The target is a RelE/ParE family toxin from a type II toxin-antitoxin system of Prevotellaceae, and the binder is an antibody Fv.

Target sequence: MEIKTDALFKKEIKKCIEYALQEFGLKTARKWQTQYKEIKRLLEFMPKRYPIVAHFRNETMEFRGATIMKNFKIIYFYNEEKDIIWLVDLWDLRQDPRKLNIRARRIERKDYH

Starting design: VH: QVQLQESGPGLVKPSETLSLTCTVSGFLDSLAKWHWVRQAPGKGLEWLGVITASGNTMYNTPFTSRLTISVDTSKNQFSLKLSSVTAADTAVYYCARRGYGAFDHWGQGTLVTVSS VL: EIVLTQSPDFQSVTPKEKVTITCRASQSISRSLHWYQQKPDQSPKLLIKHASTLQSGIPSRFSGSGSGTDFTLTINSLEAEDAATYYCQQIEGMPLTFGQGTKLEIK

Here is the predicted structure of the unmutated complex.
């Protein structure tokens, strides 16, 4: 199994870790990295562990979400036939739900994007 | 083509450690997962655990305290150690490659007997 | 843990007949189910993956169907070489589990 990351996800996770380091210190930045590493490890063995995100429930592509640091969600897609996980976005769950709906519509519906 | 071959002692004394090695004829593909499965005589298949080329493991619950799976990518091998064995651990032990979600390649199996 | 229950445990069959083997999961596993064949003194061999996809090199008389909790392996016209034990396996959850097996013998 391969875990691939979209450019959007790479940018967002890097921002969150850098912000955590600058504003809350090394402990918080390490917690982000540890939780991210553990989520990737679990996905490697159990790619369907996390539920389909409600914003995508009625779609052919089954985008799933893994909660990280309580208030964030890693959005990912599992291509079962190719055995590939795509990490596509990182959502801040504290923001206005309407903004998450807009963000969900902007995610490309490609089998590996 | 990928071929897998189990090797190790066929007889192990009770309370000792069962140790097996699986040799992969190609290379340990970093995208594949490497499994151990066993089958007691006349019984069904029992999954033991898995390792990736990077060394990440997951074990079946009854074995978490006794089982260690390790990998040596330089030798194209992965290994099984099962401590504190009893007669209940007598089985044919298979190594298997998991590609695209399924166990698509299996070793020929090796019988390990636990007996005084 | 996800339990897979196969039916029947054993079946004696006549060549050229249609054979159906079922596998029932204790909870939904979507289509994350594989079928294996094991002949006496041999390793298991992959037949069907993801409930219905025939593995390369497997005769077309084998087929699989189902999703959720109820799955079926079908041998459309049984041949003598199909005498074996058949196992279903789920990959939806950890630990990975197998069904108890279905043994087919030729009359």

The site on the target combines a helical patch (R41, L42, E44 and F45), the adjoining loop residues M46 and K48, the N-terminal M1 and E2, and a largely acidic stretch from Y78 to D83. Numbering is sequential along each chain, and residues without a heavy-chain or light-chain label belong to the target. All structures are modeled, so each binding effect is a prediction rather than a measurement.

## Step 1: heavy-chain T57N

The heavy-chain T57N variant seemingly has about the same predicted affinity as the parent, the best design so far. Threonine only grazes R41 and F45, while asparagine forms a backbone hydrogen bond to R41. Such a bond needs no particular side chain, which may explain the indifference. The substitution is not kept.

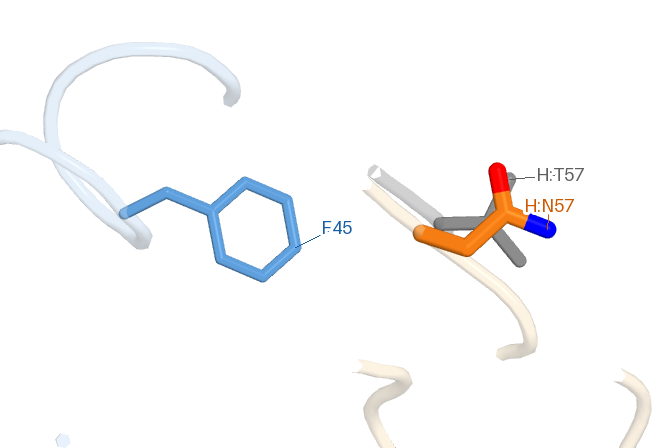
Heavy-chain T57N beside target F45, with the old side chain gray, the new one orange and target residues blue. Throughout, dashed lines are the polar contacts of just the one model drawn; the description keeps to bonds found in a majority of the models.

## Step 2: heavy-chain L31V

Heavy-chain L31V is expected to leave affinity essentially intact. Valine retains leucine's backbone hydrogen bond with M1 and its contact with E2, and also rests against M1. The smaller hydrophobic side chain appears to do much the same job, and the parent stays.

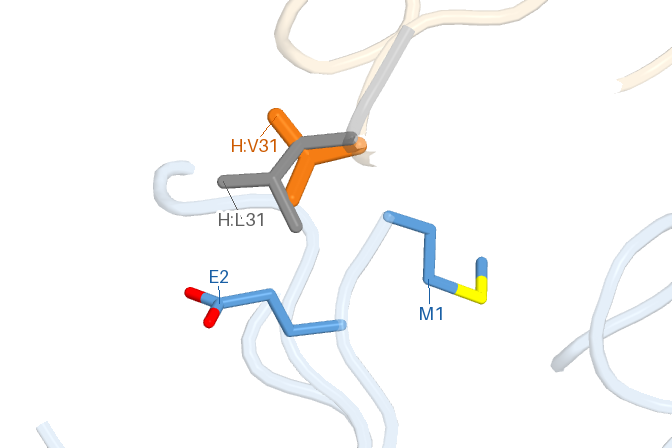
Heavy-chain L31V with target M1 and E2.

## Step 3: heavy-chain L31M, light-chain S30L

If heavy-chain L31M and light-chain S30L are introduced, the prediction is severe impairment. In the parent, the leucine engages M1 and E2, and the serine lies at the edge of K48. The variant cannot be placed reliably, so its contacts offer no explanation, and it is discarded.

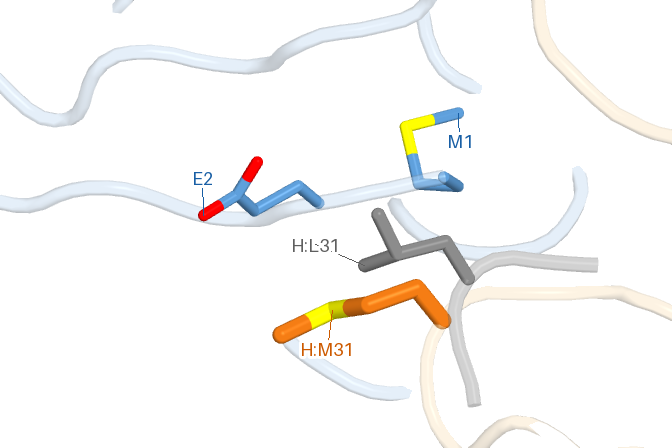
Heavy-chain L31M with target M1 and E2.

## Step 4: heavy-chain V50W, T52N, T57I

The form with heavy-chain V50W, T52N and T57I is modeled to grip far less tightly and is dropped. The original valine and the threonine at position 52 both lie against F45. Tryptophan may crowd that ring, but the new arrangement is uncertain and no substitution is isolated.

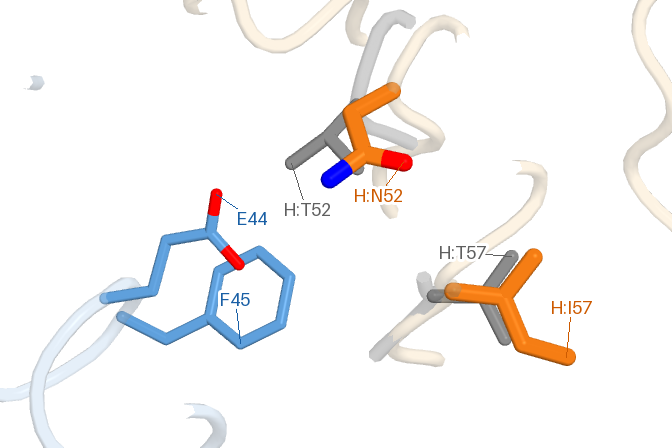
Heavy-chain T52N and T57I, overlaid on the parent's pose, with target E44 and F45.

## Step 5: heavy-chain L31N, Y100H, light-chain S32R

With heavy-chain L31N and Y100H plus light-chain S32R, predicted affinity appears far lower than the parent's. The replaced residues contact M1 and E2, K82, and K48 and E80, respectively. No dependable binding geometry emerges to show which change matters, and the parent stands.

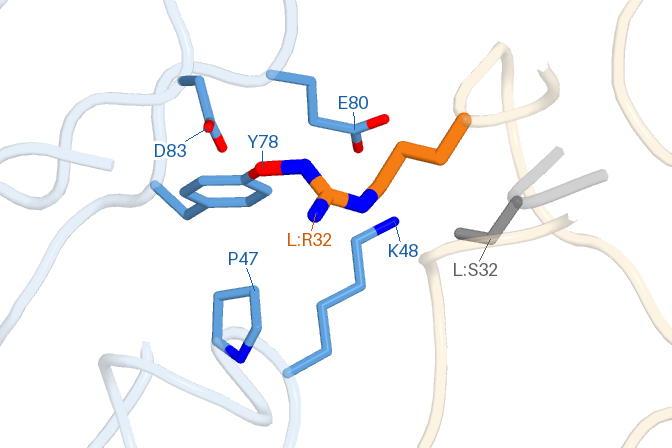
Light-chain S32R with target P47, K48, Y78, E80 and D83.

## Step 6: light-chain S32Y

Light-chain S32Y alone is expected to lower affinity sharply and is rejected. The small serine hydrogen-bonds to both K48 and E80. Tyrosine's contacts are unresolved, but its ring plausibly does not fit there, and bulk could likewise count against the arginine of step 5.

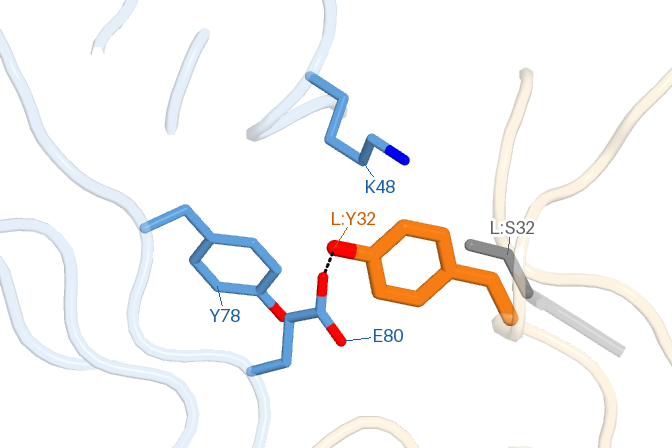
Light-chain S32Y with target K48, Y78 and E80.

## Step 7: heavy-chain N56V, G101R

If heavy-chain N56V and G101R are introduced, the computed verdict is impairment. Asparagine lies against R41 and F45 and hydrogen-bonds to E44, a bond valine's side chain cannot make; glycine scarcely reaches D83. Without a trustworthy model of the variant, either substitution could be responsible, and neither is kept.

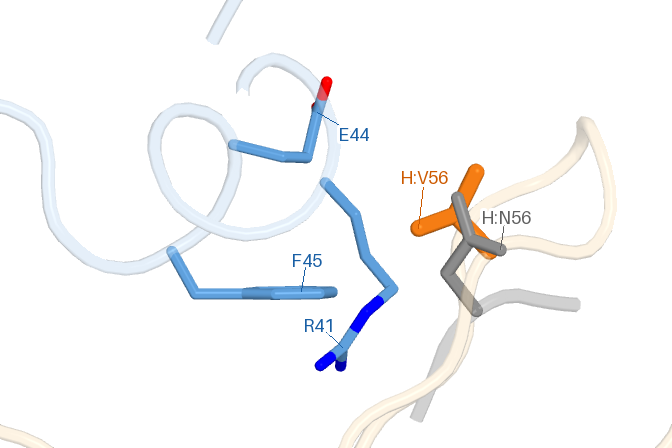
Heavy-chain N56V with target R41, E44 and F45.

## Step 8: heavy-chain Y100E, light-chain H50N

The form with heavy-chain Y100E and light-chain H50N is predicted to hold the target less tightly and is set aside. The parent's tyrosine leans on K82 and its histidine on E80. The new contacts are uncertain, though a glutamate near E81 and D83 may be repelled.

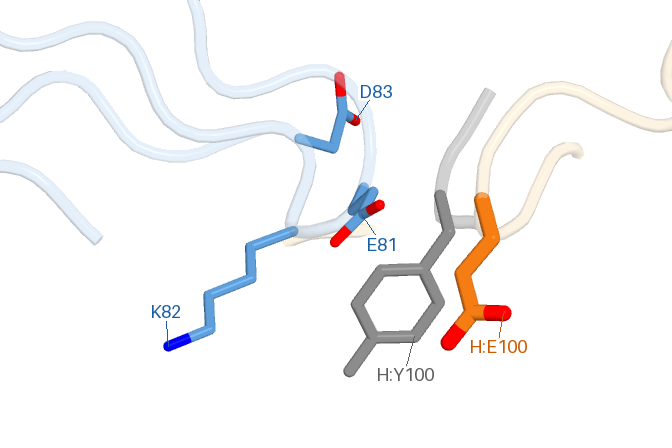
Heavy-chain Y100E with target E81, K82 and D83.

## Step 9: heavy-chain L31K, Y100K, G101K

The variant with heavy-chain L31K, Y100K and G101K seemingly has higher predicted affinity, and it becomes the parent. Heavy-chain K31 keeps the backbone bond with M1 and adds a salt bridge to E2. The contact at heavy-chain position 100 shifts from K82 to D83, while heavy-chain K101 just brushes E80 and E81.

Elsewhere, heavy-chain M58 gains contact with M46, light-chain S32 loses its bond to K48, and light-chain H50 no longer rests on E80. Positive charge probably suits these acidic surfaces, although no single lysine can be credited.

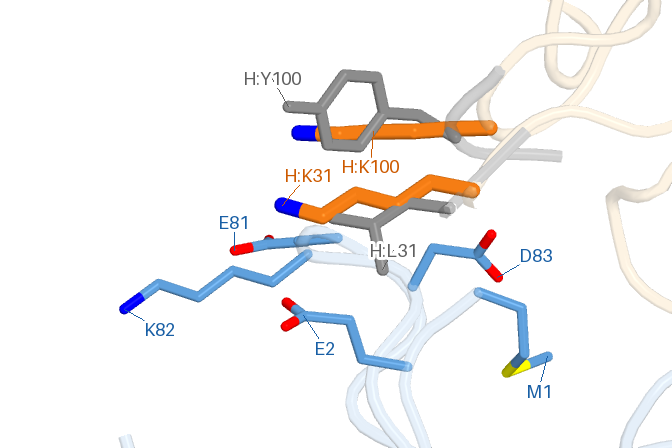
Heavy-chain L31K and Y100K with target M1, E2, E81, K82 and D83.

## Step 10: heavy-chain T52R, R98Q

Heavy-chain T52R and R98Q together are expected to raise affinity, and both are carried forward. Arginine preserves threonine's contacts with E44 and F45, adds a salt bridge to E44, and reaches M1, hydrogen-bonding to its backbone. Heavy-chain position 98 has no consistent target contact before or after. The new arginine is thus the likelier cause, though an indirect effect of the glutamine remains possible.

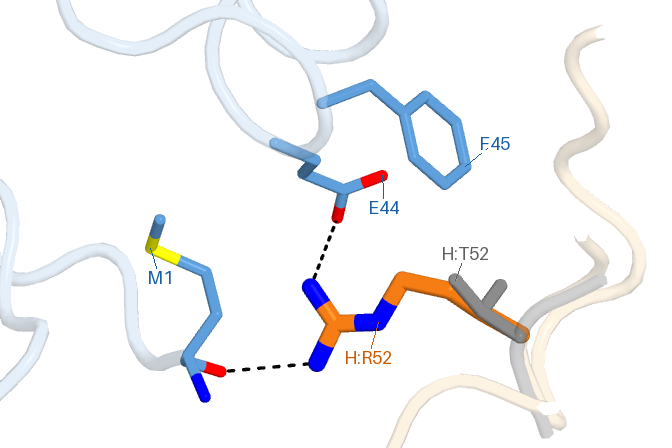
Heavy-chain T52R with target M1, E44 and F45.

## Step 11: heavy-chain V50L, R52L, light-chain M94Q

If heavy-chain V50L and R52L are introduced with light-chain M94Q, binding is predicted to suffer greatly. All three parent residues touch F45. The variant has no reliable placement, but leucine cannot replace the salt bridge to E44, and polar glutamine probably suits F45 and M46 less than methionine does. The parent is retained.

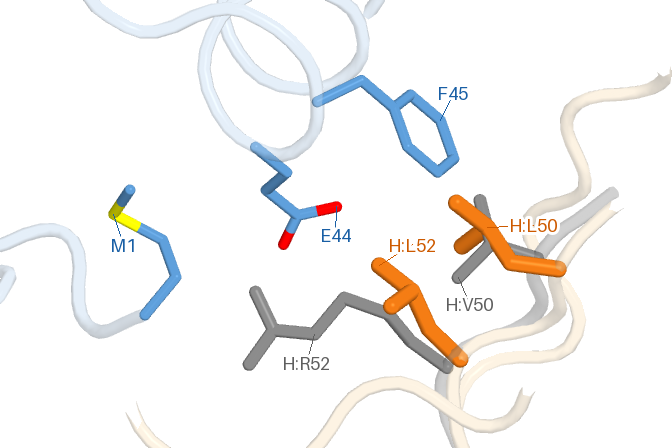
Heavy-chain R52L and V50L with target M1, E44 and F45.

## Step 12: heavy-chain R52N, light-chain E92K

The form with heavy-chain R52N and light-chain E92K is computed to grip far more weakly and is dropped. It removes the salt-bridge partners of E44 and K48. The new lysine may also repel K48, although the modeled complex is too uncertain to show this.

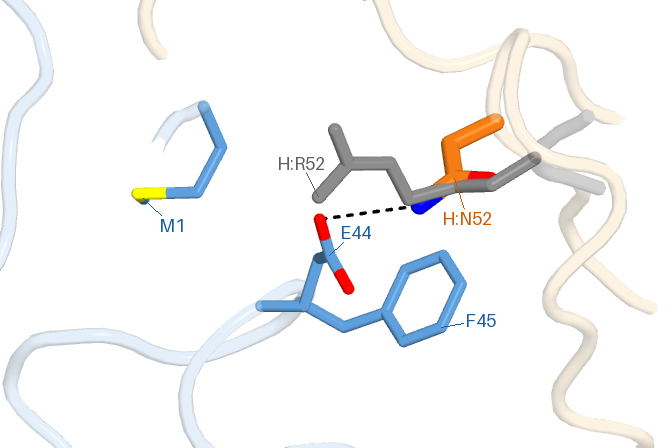
Heavy-chain R52N with target M1, E44 and F45.

## Step 13: heavy-chain V50Y, N56Y, light-chain E92D

With heavy-chain V50Y and N56Y plus light-chain E92D, predicted affinity appears much lower, so the parent stays. Two large rings replace compact neighbors of F45, and the acid that pairs with K48 is shortened. Crowding and lost reach are both plausible, but the variant's contacts are unresolved.

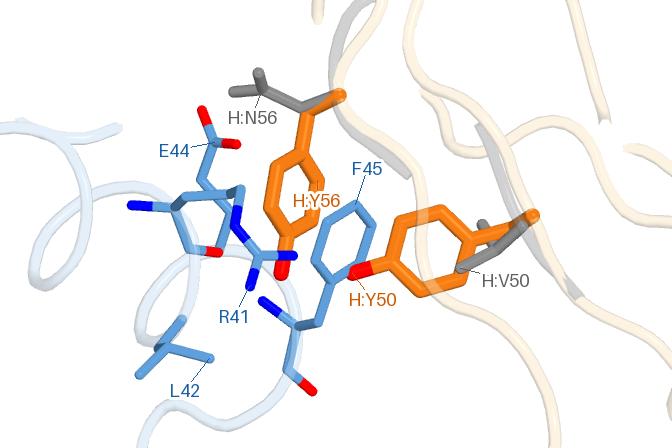
Heavy-chain N56Y and V50Y, overlaid on the parent's pose, with target R41, L42, E44 and F45.

## Step 14: heavy-chain K100Y

Heavy-chain K100Y, a return to the starting residue, is expected to raise affinity and is adopted. In the current parent, lysine only skims E81, K82 and D83. Tyrosine settles against E81 and D83 and hydrogen-bonds to the E81 backbone. Fit seems to matter more than charge here, suggesting that the gain in step 9 comes from one or both of the other lysines.

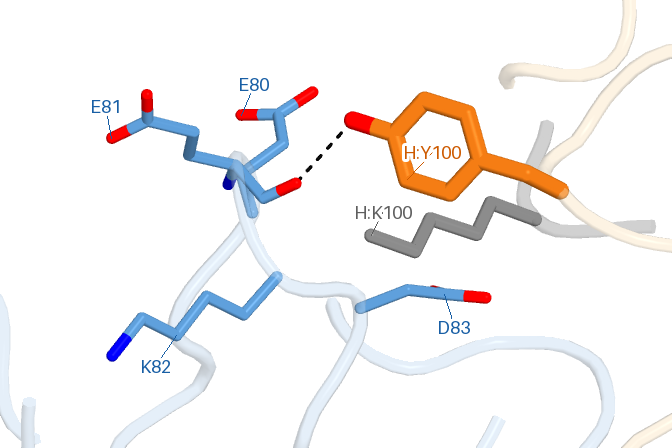
Heavy-chain K100Y with target E80, E81, K82 and D83.

## Step 15: heavy-chain Y100R, light-chain E92W

If heavy-chain Y100R and light-chain E92W are introduced, the predicted result is severe impairment, and neither is kept. No clear binding geometry emerges. Losing the tyrosine's fit and the salt bridge to K48 presumably outweighs any relief from removing a negative charge near E80.

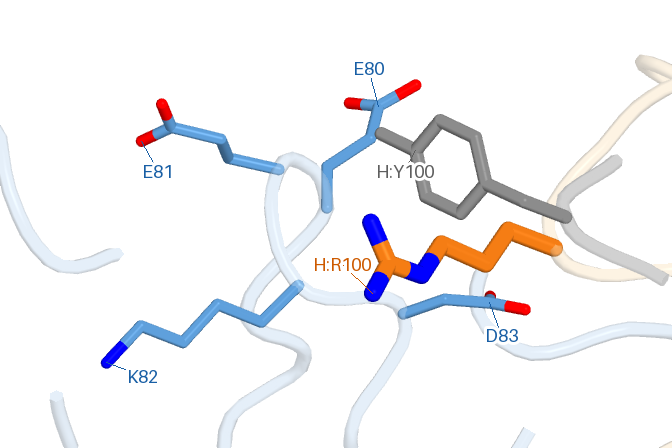
Heavy-chain Y100R, overlaid on the parent's pose, with target E80, E81, K82 and D83.

## Step 16: heavy-chain R52N

The form with heavy-chain R52N alone is modeled to grip less tightly and is not adopted. Asparagine touches and hydrogen-bonds to E44, but gives up the salt bridge and the contacts with M1 and F45. Heavy-chain N56 also loses its bond to E44, and heavy-chain K101 its bond to the E80 backbone and its contact with D83. New contacts from heavy-chain K33 to E44 and heavy-chain Y100 to E80 apparently do not compensate.

Arginine's length and charge therefore seem valuable. The larger drop in step 12 suggests an added cost from light-chain E92K, although the parents differ.

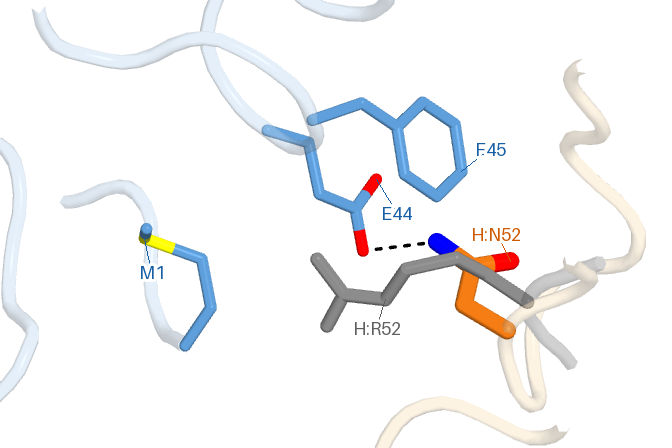
Heavy-chain R52N with target M1, E44 and F45.

## What the predictions favor

The best design is that of step 14, predicted to bind far better than the start. It carries heavy-chain L31K, T52R, R98Q and G101K, with the light chain unchanged.

Final design: VH: QVQLQESGPGLVKPSETLSLTCTVSGFLDSKAKWHWVRQAPGKGLEWLGVIRASGNTMYNTPFTSRLTISVDTSKNQFSLKLSSVTAADTAVYYCARQGYKAFDHWGQGTLVTVSS VL: EIVLTQSPDFQSVTPKEKVTITCRASQSISRSLHWYQQKPDQSPKLLIKHASTLQSGIPSRFSGSGSGTDFTLTINSLEAEDAATYYCQQIEGMPLTFGQGTKLEIK

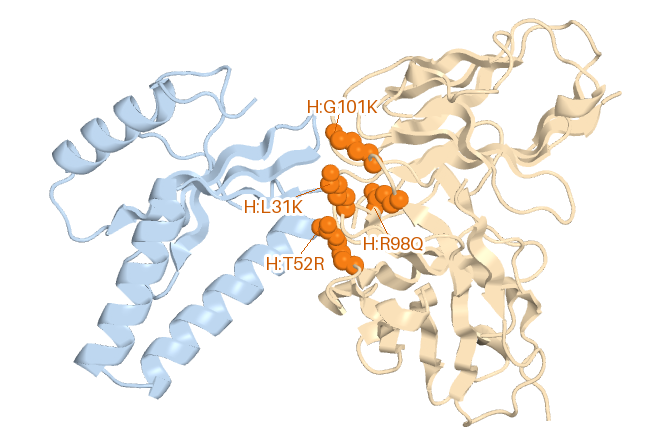
The final complex, with the target pale blue, the binder pale orange and side chains that differ from the start as orange spheres.

The predictions favor long, positive side chains paired with the target's acids: heavy-chain K31 with E2, heavy-chain R52 with E44, and heavy-chain K101, which forms a salt bridge with E80 in the final model. Of these, only the arginine is tested in isolation. Heavy-chain position 100 does better with tyrosine than lysine against E81 and D83, while light-chain E92 supplies the negative partner for K48.

Around F45, the favored design keeps hydrophobic contact from heavy-chain V50 and M58 and light-chain M94, with heavy-chain N56 bonding to nearby E44. The models argue against bulk at light-chain position 32 and a short, neutral residue at heavy-chain position 52. On the weaker evidence of combined substitutions, they also discourage large rings beside F45 and replacement of light-chain E92.